The target is the cation tolerance protein CutA, from a candidate phylum of Bacteria, and the binder is a nanobody. Residues are numbered sequentially along each chain.

Target sequence: MQKQPIWVLVNCNSDEEGEKIGRTVLKKHLGGCFDIFPRKLTEYFWPPKSGKIEKAGGCLLIIETLLDKYKEVTKEAKHFHSDQLPFIGYIQIHGVSNQYLKWLQGELK

Starting binder sequence: QVQLVESGGGLVQPGGSLRLSCAASGSLSDFKNVGWYRQAPGKQRELVAHITRWGRTGYADSVKGRFTISRDNAKNTVYLQMNSLKPEDTAVYYCNEVVLGYGGHPDPSFGEDLSWGQGTQVTVSS

A model of the two together, with the target as the first chain:
């Protein structure tokens, strides 16, 4: 079965939160790379069913990994995240170079 | 098993300041988020400030700019610095864990199972 590269995305409430999650994922060899991007503006509906729009800040954490690691990455992200209902999801990457995929597979446990 | 104990309440004049302490009996890191609540006579308990395990803070609109929450992990203590106090700040103040729902905002639907301590009385004389 061919390994599926993915980007795992986590909306974090602070850089410290994103750094802890990303470093833990790398330390456990669940991902090959993480990046943190500042979130300039985020608005969303909260509390549930209120029609109210709230603002948030922090960072977007992106982890480069394979699909078969997604559940373990999510477990680590939820453990360290300050929210009870954080956004954690993934995007499938349809294609990468063979050399990149070989590197990524070699770094994961 | 880890308990949070409030202290530092008292009587203060309007415009005055007071600092509350919330001491953990064990490791403060056992809580994802900690905050200060208050309850005035005949009113529902309300969250006034919270701080995450990573230091991110949030405040109720009624106290923004006047109250500052902080934490000292080495002392296992969370503080609430209250400045420019008003008579409507009179209440029993409690510290407890805080459940954040999404985007770092409190979600009261996740916090209904909390156990409350004795609190500390803050009285702002008119």
């Amino acid at each position: 079965m061919q390994k599926q590269p993915i980007w795992v995305l986590v909306n974090c409430n602070s850089d410290e939160e994103g750094e802890k999650i990303g470093r833990t994922v790398l330390k456990k060899h669940l991902g090959g790379c993480f990046d943190i991007f500042p979130r300039k503006l985020t608005e969303y509906f909260w509390p549930p069913k209120s029609g109210k729009i709230e603002k948030a800040g922090g960072c977007l954490l992106i982890i480069e990994t394979l699909l078969d690691k997604y559940k373990e990455v999510t477990k680590e992200a939820k453990h360290f995240h300050s929210d009870q209902l954080p956004f954690i999801g993934y995007i499938q990457i349809h294609g990468v170079s063979n050399q990149y995929l070989k590197w990524l597979q070699g770094e994961l446990k | 098993q880890v308990q949070l104990v409030e202290s530092g309440g008292g009587l203060v004049q309007p415009g005055g300041s007071l600092r509350l302490s919330c001491a953990a009996s064990g490791s403060l890191s056992d809580f994802k988020n900690v905050g200060w609540y208050r309850q005035a006579p005949g009113k529902q308990r309300e969250l006034v400030a919270h701080i995450t395990r990573w230091g991110r803070t949030g405040y109720a609109d009624s106290v923004k700019g006047r109250f500052t929450i902080s934490r000292d992990n080495a002392k296992n203590t969370v503080y609430l610095q209250m400045n420019s106090l008003k008579p409507e700040d009179t209440a029993v103040y409690y510290c407890n864990e805080v459940v954040l729902g999404y985007g770092g905002h409190p979600d009261p639907s996740f916090g209904e199972d909390l156990s409350w301590g004795q609190g500390t009385q803050v009285t702002v004389s008119s």

All structures here are modelled, and the effect of each sequence change is inferred from how a structure prediction model rates the interface; nothing is measured.

The first design carries two mutations, Lys32 to Ile in CDR1 and Arg53 to Ile in CDR2. Predicted affinity decreases greatly, and the starting sequence remains the running best. In that sequence, the Lys32 side chain hydrogen-bonds to the backbone of the target's Lys78 and His81, while Arg53 makes only marginal contact with the target's His79 and Phe80. With both isoleucines in place the model finds no reliable placement for the binder, so there are no new contacts to read. A likely factor is that isoleucine cannot replace lysine's hydrogen bonds, though the two mutations are not separated.

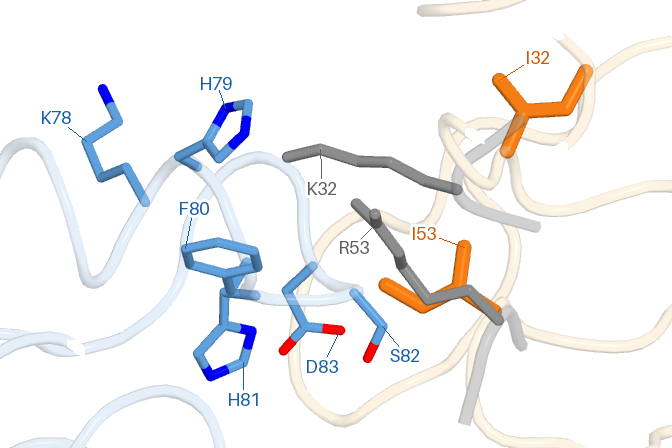
Lys32 to Ile and Arg53 to Ile, with the old side chains in gray, the new ones in orange and target residues Lys78, His79, Phe80, His81, Ser82 and Asp83 in blue. The close-ups each come from a single predicted structure, whose polar contacts are dashed; some don't hold up in repeat predictions, and the text doesn't count them.

The next design has a single mutation in CDR2, Trp54 to Tyr. Predicted affinity increases, and Tyr54 is carried forward. Trp54 packs against the target's Glu17, Lys20 and Phe80, and its side chain hydrogen-bonds to the backbone of Phe80. Tyr54 keeps that hydrogen bond and the contacts with Glu17 and Lys20, but exchanges the packing on Phe80 for contact with Glu16. Tyrosine is smaller than tryptophan and carries a polar hydroxyl, which may suit these charged surroundings better.

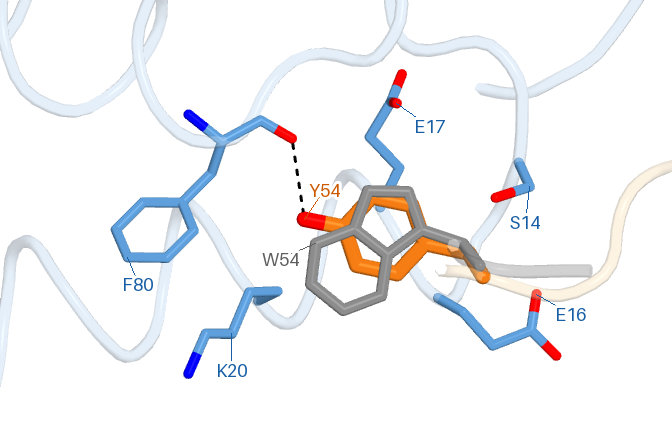
Trp54 to Tyr, beside target residues Ser14, Glu16, Glu17, Lys20 and Phe80.

Two mutations come together in the following design: Arg53 to Met in CDR2 and Tyr102 to Asn in CDR3. Predicted affinity increases again, and both become part of the running best. Position 53 stays at the margin, with Met53 just reaching the target's Phe80. At position 102, the binder's backbone keeps its hydrogen bond to the target's Tyr44, and the side chain still packs on Tyr44 and Trp46. Asn102 gives up tyrosine's contacts with Pro86 and Phe87, but its side chain gains a hydrogen bond to the backbone of Leu85. Elsewhere, Lys32 adds a hydrogen bond to the backbone of His79, while His105 loses one to Tyr44. The new polar contacts may explain the gain, but neither mutation can claim it alone.

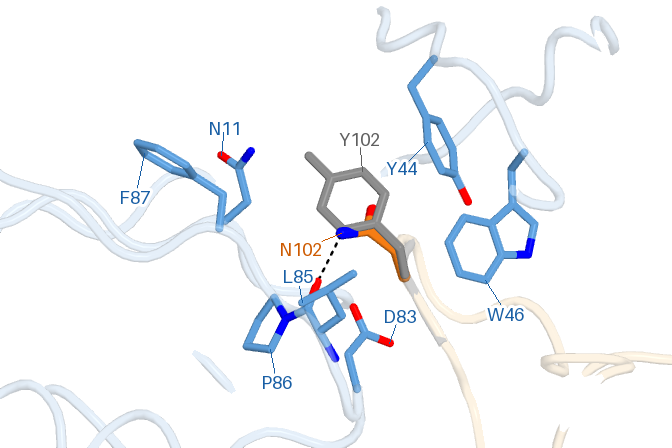
Tyr102 to Asn, beside target residues Asn11, Tyr44, Trp46, Asp83, Leu85, Pro86 and Phe87.

Val99 to Ile and Gly103 to Asn, both in CDR3, make up the next design. Predicted affinity is essentially unchanged, so neither is kept. Ile99 packs on the target's Gln84 just as Val99 does. Gly103 offers only a backbone hydrogen bond to the target's Asp83; Asn103 preserves it and adds a side-chain hydrogen bond to Arg39 and packing on Tyr44 and Ala56. Nearby, His105 regains its hydrogen bond to Tyr44 and packs on Trp46, but loses its bond to the backbone of Lys55. The additional contacts bring no predicted benefit, perhaps because that loss offsets them.

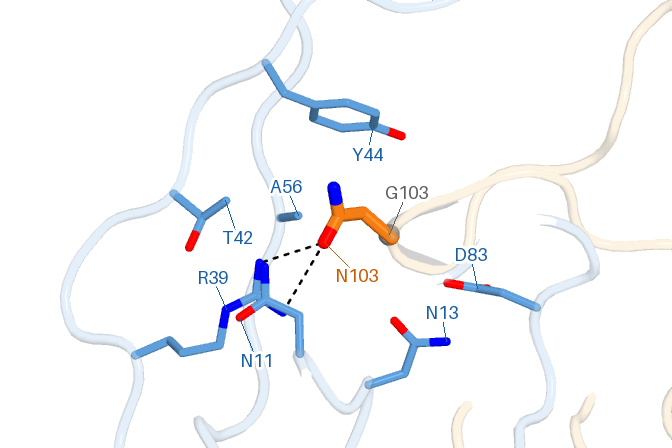
Gly103 to Asn, beside target residues Asn11, Asn13, Arg39, Tyr44, Ala56 and Asp83.

Another design pairs Asn33 to Thr in CDR1 with Phe110 to Trp in CDR3. Predicted affinity holds level, and the running best stands. The Asn33 side chain hydrogen-bonds to the backbone of the target's Ser82, whereas Thr33 makes no lasting contact, and the binder's Thr52 also stops packing on Ser82. Phe110 has no steady partner in the running best, and Trp110 makes only fleeting contact with the target's Gln84. The contacts lost around Ser82 would suggest a decline, so they do not explain the level result.

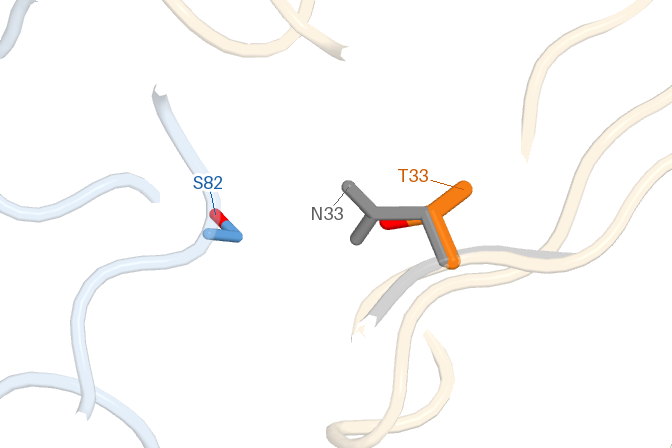
Asn33 to Thr, beside target residue Ser82.

Now Lys32 becomes Thr in CDR1 and Tyr54 becomes Gln in CDR2. Predicted affinity drops sharply, and neither mutation is carried forward. Before the change, Lys32 hydrogen-bonds to the backbone of the target's Lys78, His79 and His81, while Tyr54 packs on Glu16, Glu17, Lys20 and Phe80 and hydrogen-bonds to the backbone of Phe80. Afterwards the model cannot place the binder with confidence. Threonine is much shorter than lysine, and glutamine is polar but lacks an aromatic ring; either difference could matter, and this design cannot tell them apart.

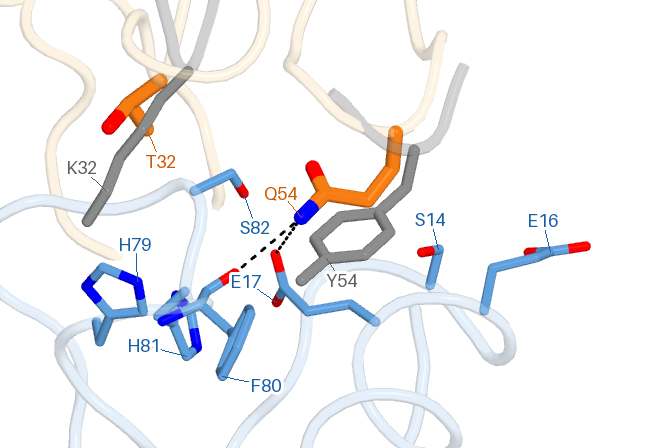
Tyr54 to Gln and Lys32 to Thr, beside target residues Ser14, Glu16, Glu17, His79, Phe80, His81 and Ser82.

A lone mutation in CDR3 follows, Leu100 to Val. Predicted affinity decreases, and Leu100 stays. Leu100 packs on the target's Ser82, and its backbone pairs by hydrogen bonding with the backbone of Gln84. Val100 keeps the backbone pairing, but its side chain now lies against Asp83 instead. Around it, the binder's Met53 takes up packing on Ser82 as Thr52 gives it up. Valine is smaller than leucine, so it probably fills this spot less well.

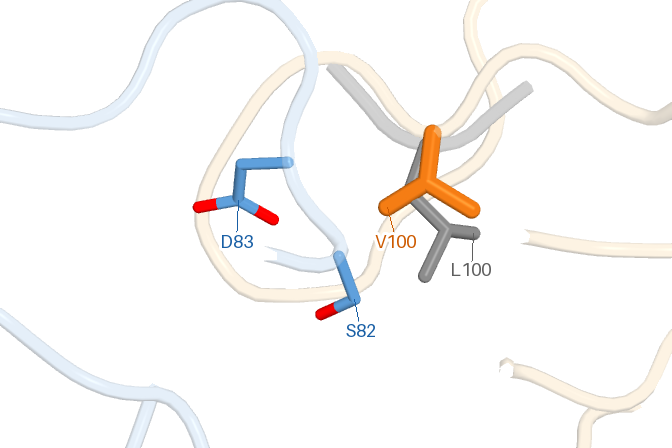
Leu100 to Val, beside target residues Ser82 and Asp83.

In the next design, Arg56 in CDR2 becomes Lys and His105 in CDR3 becomes Lys. Predicted affinity increases, and both lysines join the running best. Lys56 retains arginine's side-chain hydrogen bond to the backbone of the target's Asn13, though not its packing on that residue. His105 packs on the target's Tyr44 and hydrogen-bonds to the backbone of Lys55; Lys105 keeps the hydrogen bond but packs on Trp46 and Glu54. Lysine's positive charge beside the negative Glu54 is a plausible source of the gain, although the two mutations are not tested apart.

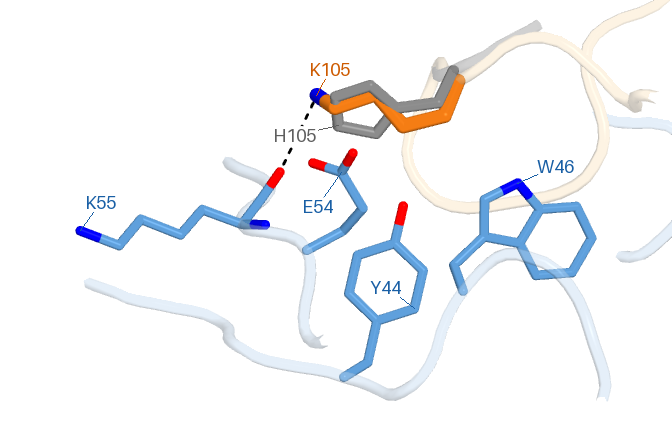
His105 to Lys, beside target residues Tyr44, Trp46, Glu54 and Lys55.

Two CDR3 positions change next, Leu100 to Phe and Gly103 to Ser. Predicted affinity falls by a large margin, leaving the running best as it is. Phe100 preserves the backbone pairing with the target's Gln84 and packs on both Ser82 and Asp83. Ser103 keeps the backbone hydrogen bond to Asp83 and adds packing on Tyr44. Asp107 also gains contact with Trp46, while Thr52 loses Ser82. The contact list looks fuller, not poorer, so it does not account for the drop; phenylalanine's bulk may be poorly accommodated, but the pair leaves this open.

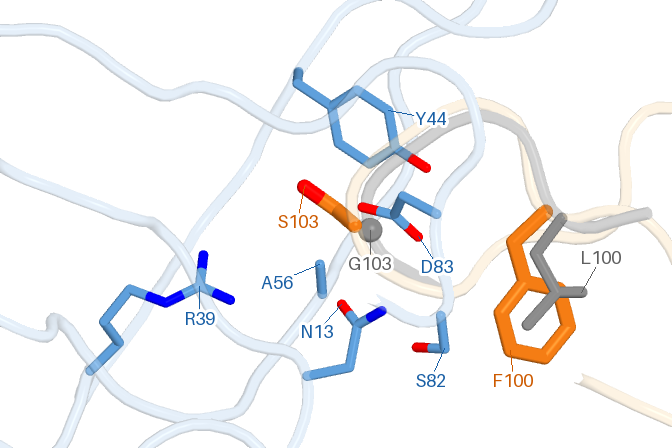
Leu100 to Phe and Gly103 to Ser, beside target residues Asn13, Arg39, Tyr44, Ala56, Ser82 and Asp83.

Thr52 to Ile in CDR2 and Gly101 to Gln in CDR3 are tried together. The result is a large decrease in predicted affinity, and both are dropped. Thr52 packs on the target's Ser82, and the backbone of Gly101 hydrogen-bonds with the backbone of Gln84 and Leu85. With the mutations, the binder no longer has a dependable modelled position. Glutamine puts a sizeable side chain where glycine has none, which may disturb that close backbone pairing, but the part played by Ile52 is unknown.

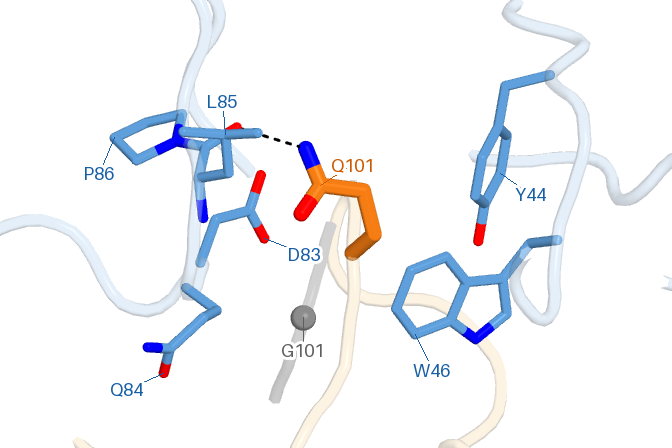
Gly101 to Gln, beside target residues Tyr44, Trp46, Asp83, Gln84, Leu85 and Pro86.

Asn102 to Asp and Pro108 to Arg, both in CDR3, form the next design. Predicted affinity decreases, so Asn102 and Pro108 remain. Asp102 keeps the backbone hydrogen bond to the target's Tyr44 and packs on Tyr44, Trp46 and Leu85, but loses the side-chain hydrogen bond to the backbone of Leu85 and sits near the target's Asp83. Pro108 packs on Pro47, and Arg108 finds no stable contact. Asp107 and Phe110 gain packing on Trp46, and Phe110 also on Gln84, while Pro106 loses its backbone hydrogen bond to Trp46. Repulsion between the two negative charges is a likely contributor, alongside the loss at position 108.

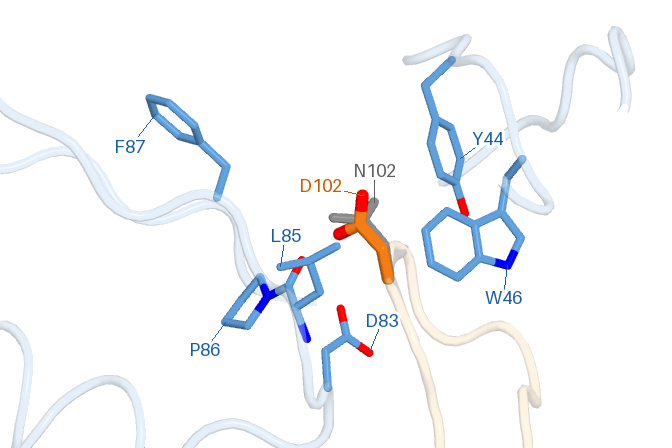
Asn102 to Asp, beside target residues Tyr44, Trp46, Asp83, Leu85, Pro86 and Phe87.

A further design returns Asn102 to Tyr and changes Pro106 to Arg, again in CDR3. Predicted affinity stays about where it was, and the running best is retained. Tyr102 recovers packing on the target's Pro86 and Phe87 while still contacting Tyr44 and Trp46, and its side chain hydrogen-bonds to Asn11 instead of the backbone of Leu85. Arg106 maintains the backbone hydrogen bond to Trp46 that Pro106 makes. Tyrosine's broader contact may compensate for the lost asparagine bond, so asparagine's advantage at position 102 looks less certain.

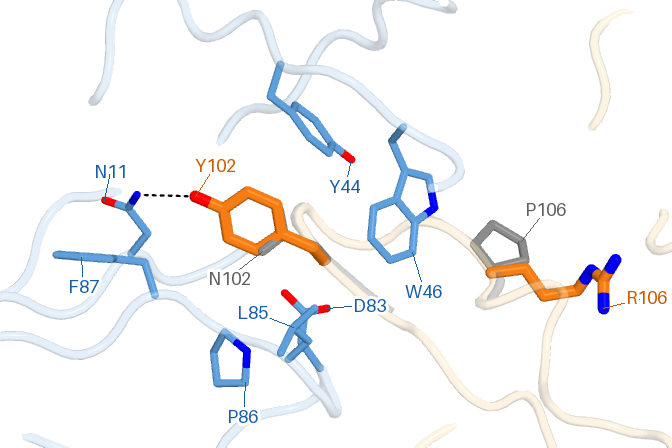
Asn102 to Tyr and Pro106 to Arg, beside target residues Asn11, Tyr44, Trp46, Asp83, Leu85, Pro86 and Phe87.

Gly103 to Thr is combined with Pro106 to Ile in CDR3. Predicted affinity decreases greatly, and neither is adopted. Thr103 keeps the backbone hydrogen bond to the target's Asp83, then adds a side-chain hydrogen bond to Tyr44 and packing on it. Ile106 retains the backbone bond to Trp46. Met53 gains contact with Phe80 and Ser82, whereas Lys105 turns from Glu54 toward Tyr44. Losing that pairing of opposite charges may hurt, but it seems a small change for so large a drop.

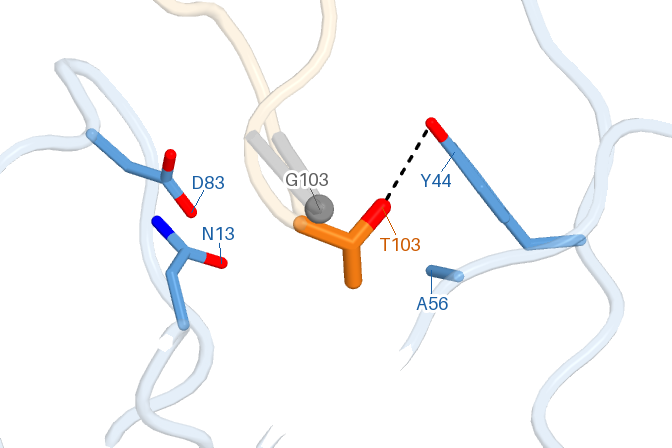
Gly103 to Thr, beside target residues Asn13, Tyr44, Ala56 and Asp83.

Asn102 to Val and Gly103 to Tyr are introduced side by side in CDR3. Predicted affinity does not move appreciably, and the running best carries on unaltered. Val102 packs on the target's Tyr44, Trp46 and Leu85 but has neither of asparagine's hydrogen bonds. Tyr103 keeps the backbone bond to Asp83, hydrogen-bonds to Asn11 and packs on Asn11, Arg39, Thr42, Tyr44 and Ala56. Lys105 forms a salt bridge with Glu54 but gives up its bond to the backbone of Lys55. Tyrosine's large surface may make up for what valine loses.

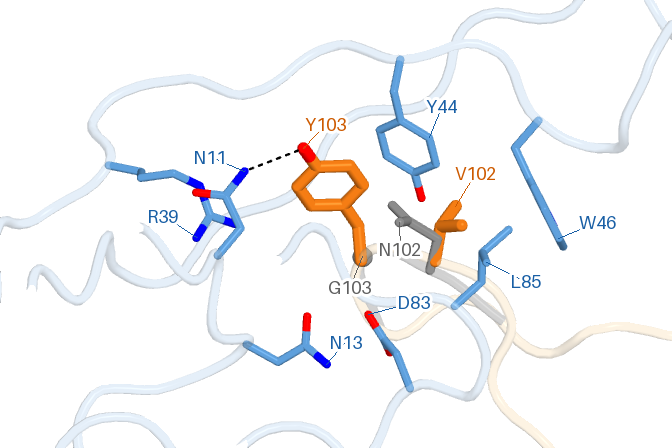
Gly103 to Tyr and Asn102 to Val, beside target residues Asn11, Asn13, Arg39, Tyr44, Trp46, Asp83 and Leu85.

Leu100 to Ile and Asn102 to Val make up another CDR3 pair. Predicted affinity decreases greatly, and both original residues stay. Ile100 keeps its backbone pairing with the target's Gln84, but its side chain contacts Asp83 rather than Ser82, the same shift seen with Val100. Val102 retains the backbone hydrogen bond to Tyr44 and packs on Tyr44, Trp46 and Leu85, without a side-chain bond to the backbone of Leu85. Isoleucine's branched shape may fit less well than leucine's, though valine's lack of polarity could also contribute.

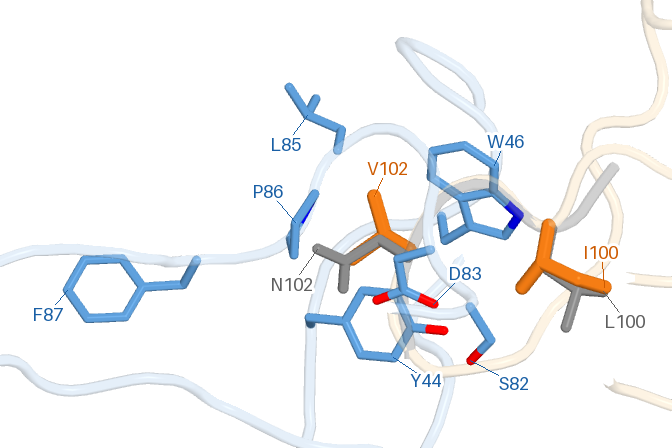
Asn102 to Val and Leu100 to Ile, beside target residues Tyr44, Trp46, Ser82, Asp83, Leu85, Pro86 and Phe87.

The next design brings Thr52 to Asp in CDR2 and Asp107 to Trp in CDR3. Predicted affinity increases, and both enter the running best. Asp52 still packs on the target's Ser82 but lies near Glu17, a like charge that offers no obvious advantage. Asp107 scarcely meets Trp46, whereas Trp107 packs on Trp46, Gln84 and Leu85. Met53 also gains packing on Phe80 and Ser82, and Lys56 on Asn13. The broad aromatic side chain at 107 is the more natural explanation, but the pair is not separated.

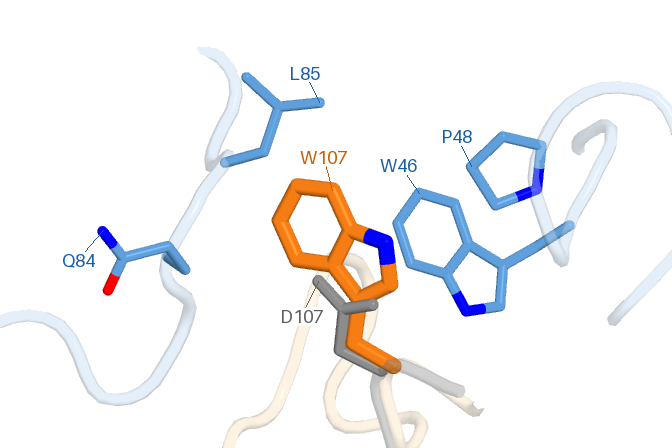
Asp107 to Trp, beside target residues Trp46, Pro48, Gln84 and Leu85.

Lys56 to His in CDR2 is joined by Pro106 to Asn in CDR3. Predicted affinity decreases, and the two are left out. Lys56 hydrogen-bonds to the backbone of the target's Asn13 and packs on that residue; His56 instead packs on Ser14 and hydrogen-bonds to Glu16. Asn106 keeps the backbone bond to Trp46. Asp52 loses its contact with Ser82 and its closeness to Glu17, Lys105 loses its bond to the backbone of Lys55, and Phe110 gains Gln84. Histidine is shorter than lysine, which may explain the lost hold on Asn13.

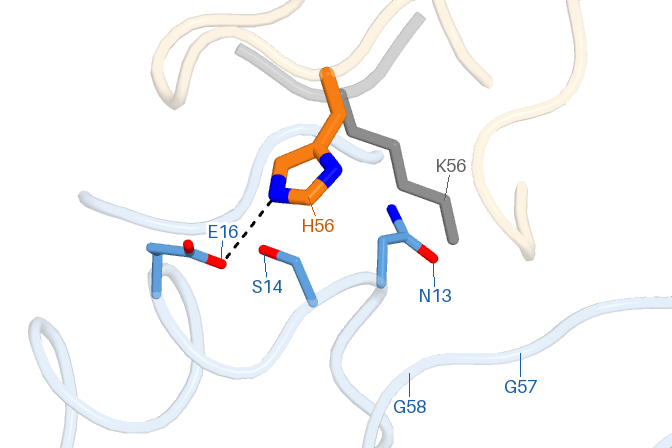
Lys56 to His, beside target residues Asn13, Ser14, Glu16, Gly57 and Gly58.

Lys32 to Leu in CDR1 is paired with Trp107 to Leu in CDR3. Predicted affinity decreases, and the running best keeps Lys32 and Trp107. Leu32 makes no steady contact, so the hydrogen bonds to the backbone of the target's Lys78, His79 and His81 disappear. Leu107 still packs on Trp46 but no longer on Gln84 or Leu85. Phe31 gains packing on Phe80, and Lys56 a hydrogen bond to the backbone of Gly57. Leucine can neither hydrogen-bond through its side chain nor match tryptophan's breadth, so both changes plausibly cost something.

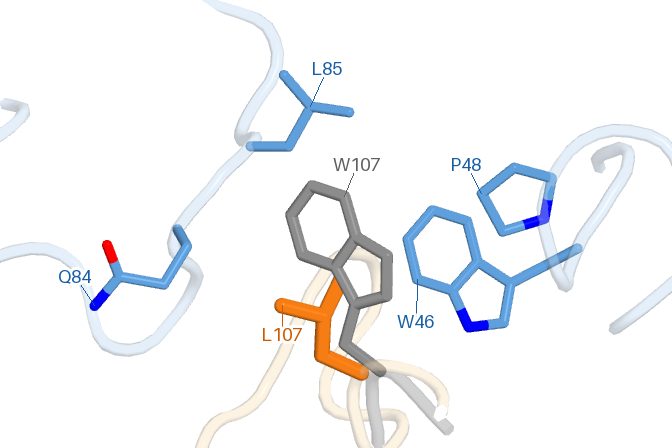
Trp107 to Leu, beside target residues Trp46, Pro48, Gln84 and Leu85.

The overall best is therefore the design that introduced Asp52 and Trp107. It also carries Met53, Tyr54, Lys56, Asn102 and Lys105, and its predicted affinity is far higher than that of the starting sequence.

Final binder sequence: QVQLVESGGGLVQPGGSLRLSCAASGSLSDFKNVGWYRQAPGKQRELVAHIDMYGKTGYADSVKGRFTISRDNAKNTVYLQMNSLKPEDTAVYYCNEVVLGNGGKPWPSFGEDLSWGQGTQVTVSS

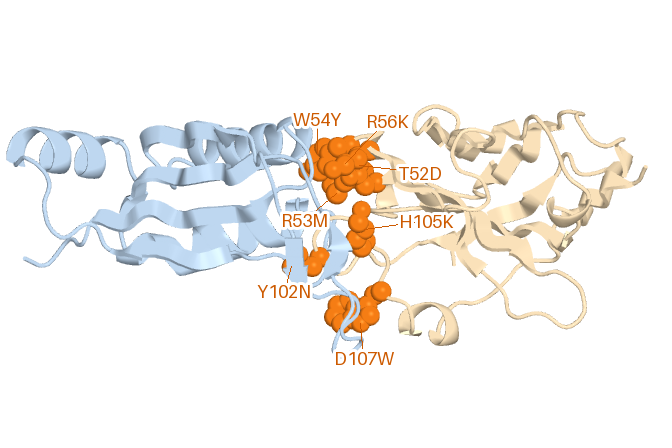
The whole final complex, with the target in pale blue, the binder in pale orange and the side chains that differ from the start as orange spheres.

For this target, the predictions favor a binder that holds the 78 to 85 stretch from both sides of its own surface, CDR1 and CDR2 on one and CDR3 on the other. Position 32 wants a lysine that can hydrogen-bond to the target's backbone at Lys78, His79 and His81; isoleucine, threonine and leucine all accompany declines, though always with a second mutation. Position 54 favors tyrosine, the clearest gain because it is tested alone, beside Glu16, Glu17 and Lys20. Position 56 suits a long, basic side chain reaching the backbone of Asn13, and histidine looks weaker there.

In CDR3, leucine at 100 is the safest choice: valine alone lowers predicted affinity, and phenylalanine and isoleucine appear only in designs that fall sharply. Gly101 is best left alone, given its backbone pairing with Gln84 and Leu85. Position 102 accepts asparagine or tyrosine, with valine dependent on its partner, but a negative charge near Asp83 looks unwise. At 103, glycine is sufficient; asparagine and tyrosine are tolerated without gain, while serine and threonine occur in poor pairs. Lysine at 105 suits the neighborhood of Glu54, and a broad aromatic at 107 suits Trp46, Gln84 and Leu85, though both arrived with partners. Extra contacts alone are a poor guide, since several designs gain them without any predicted improvement.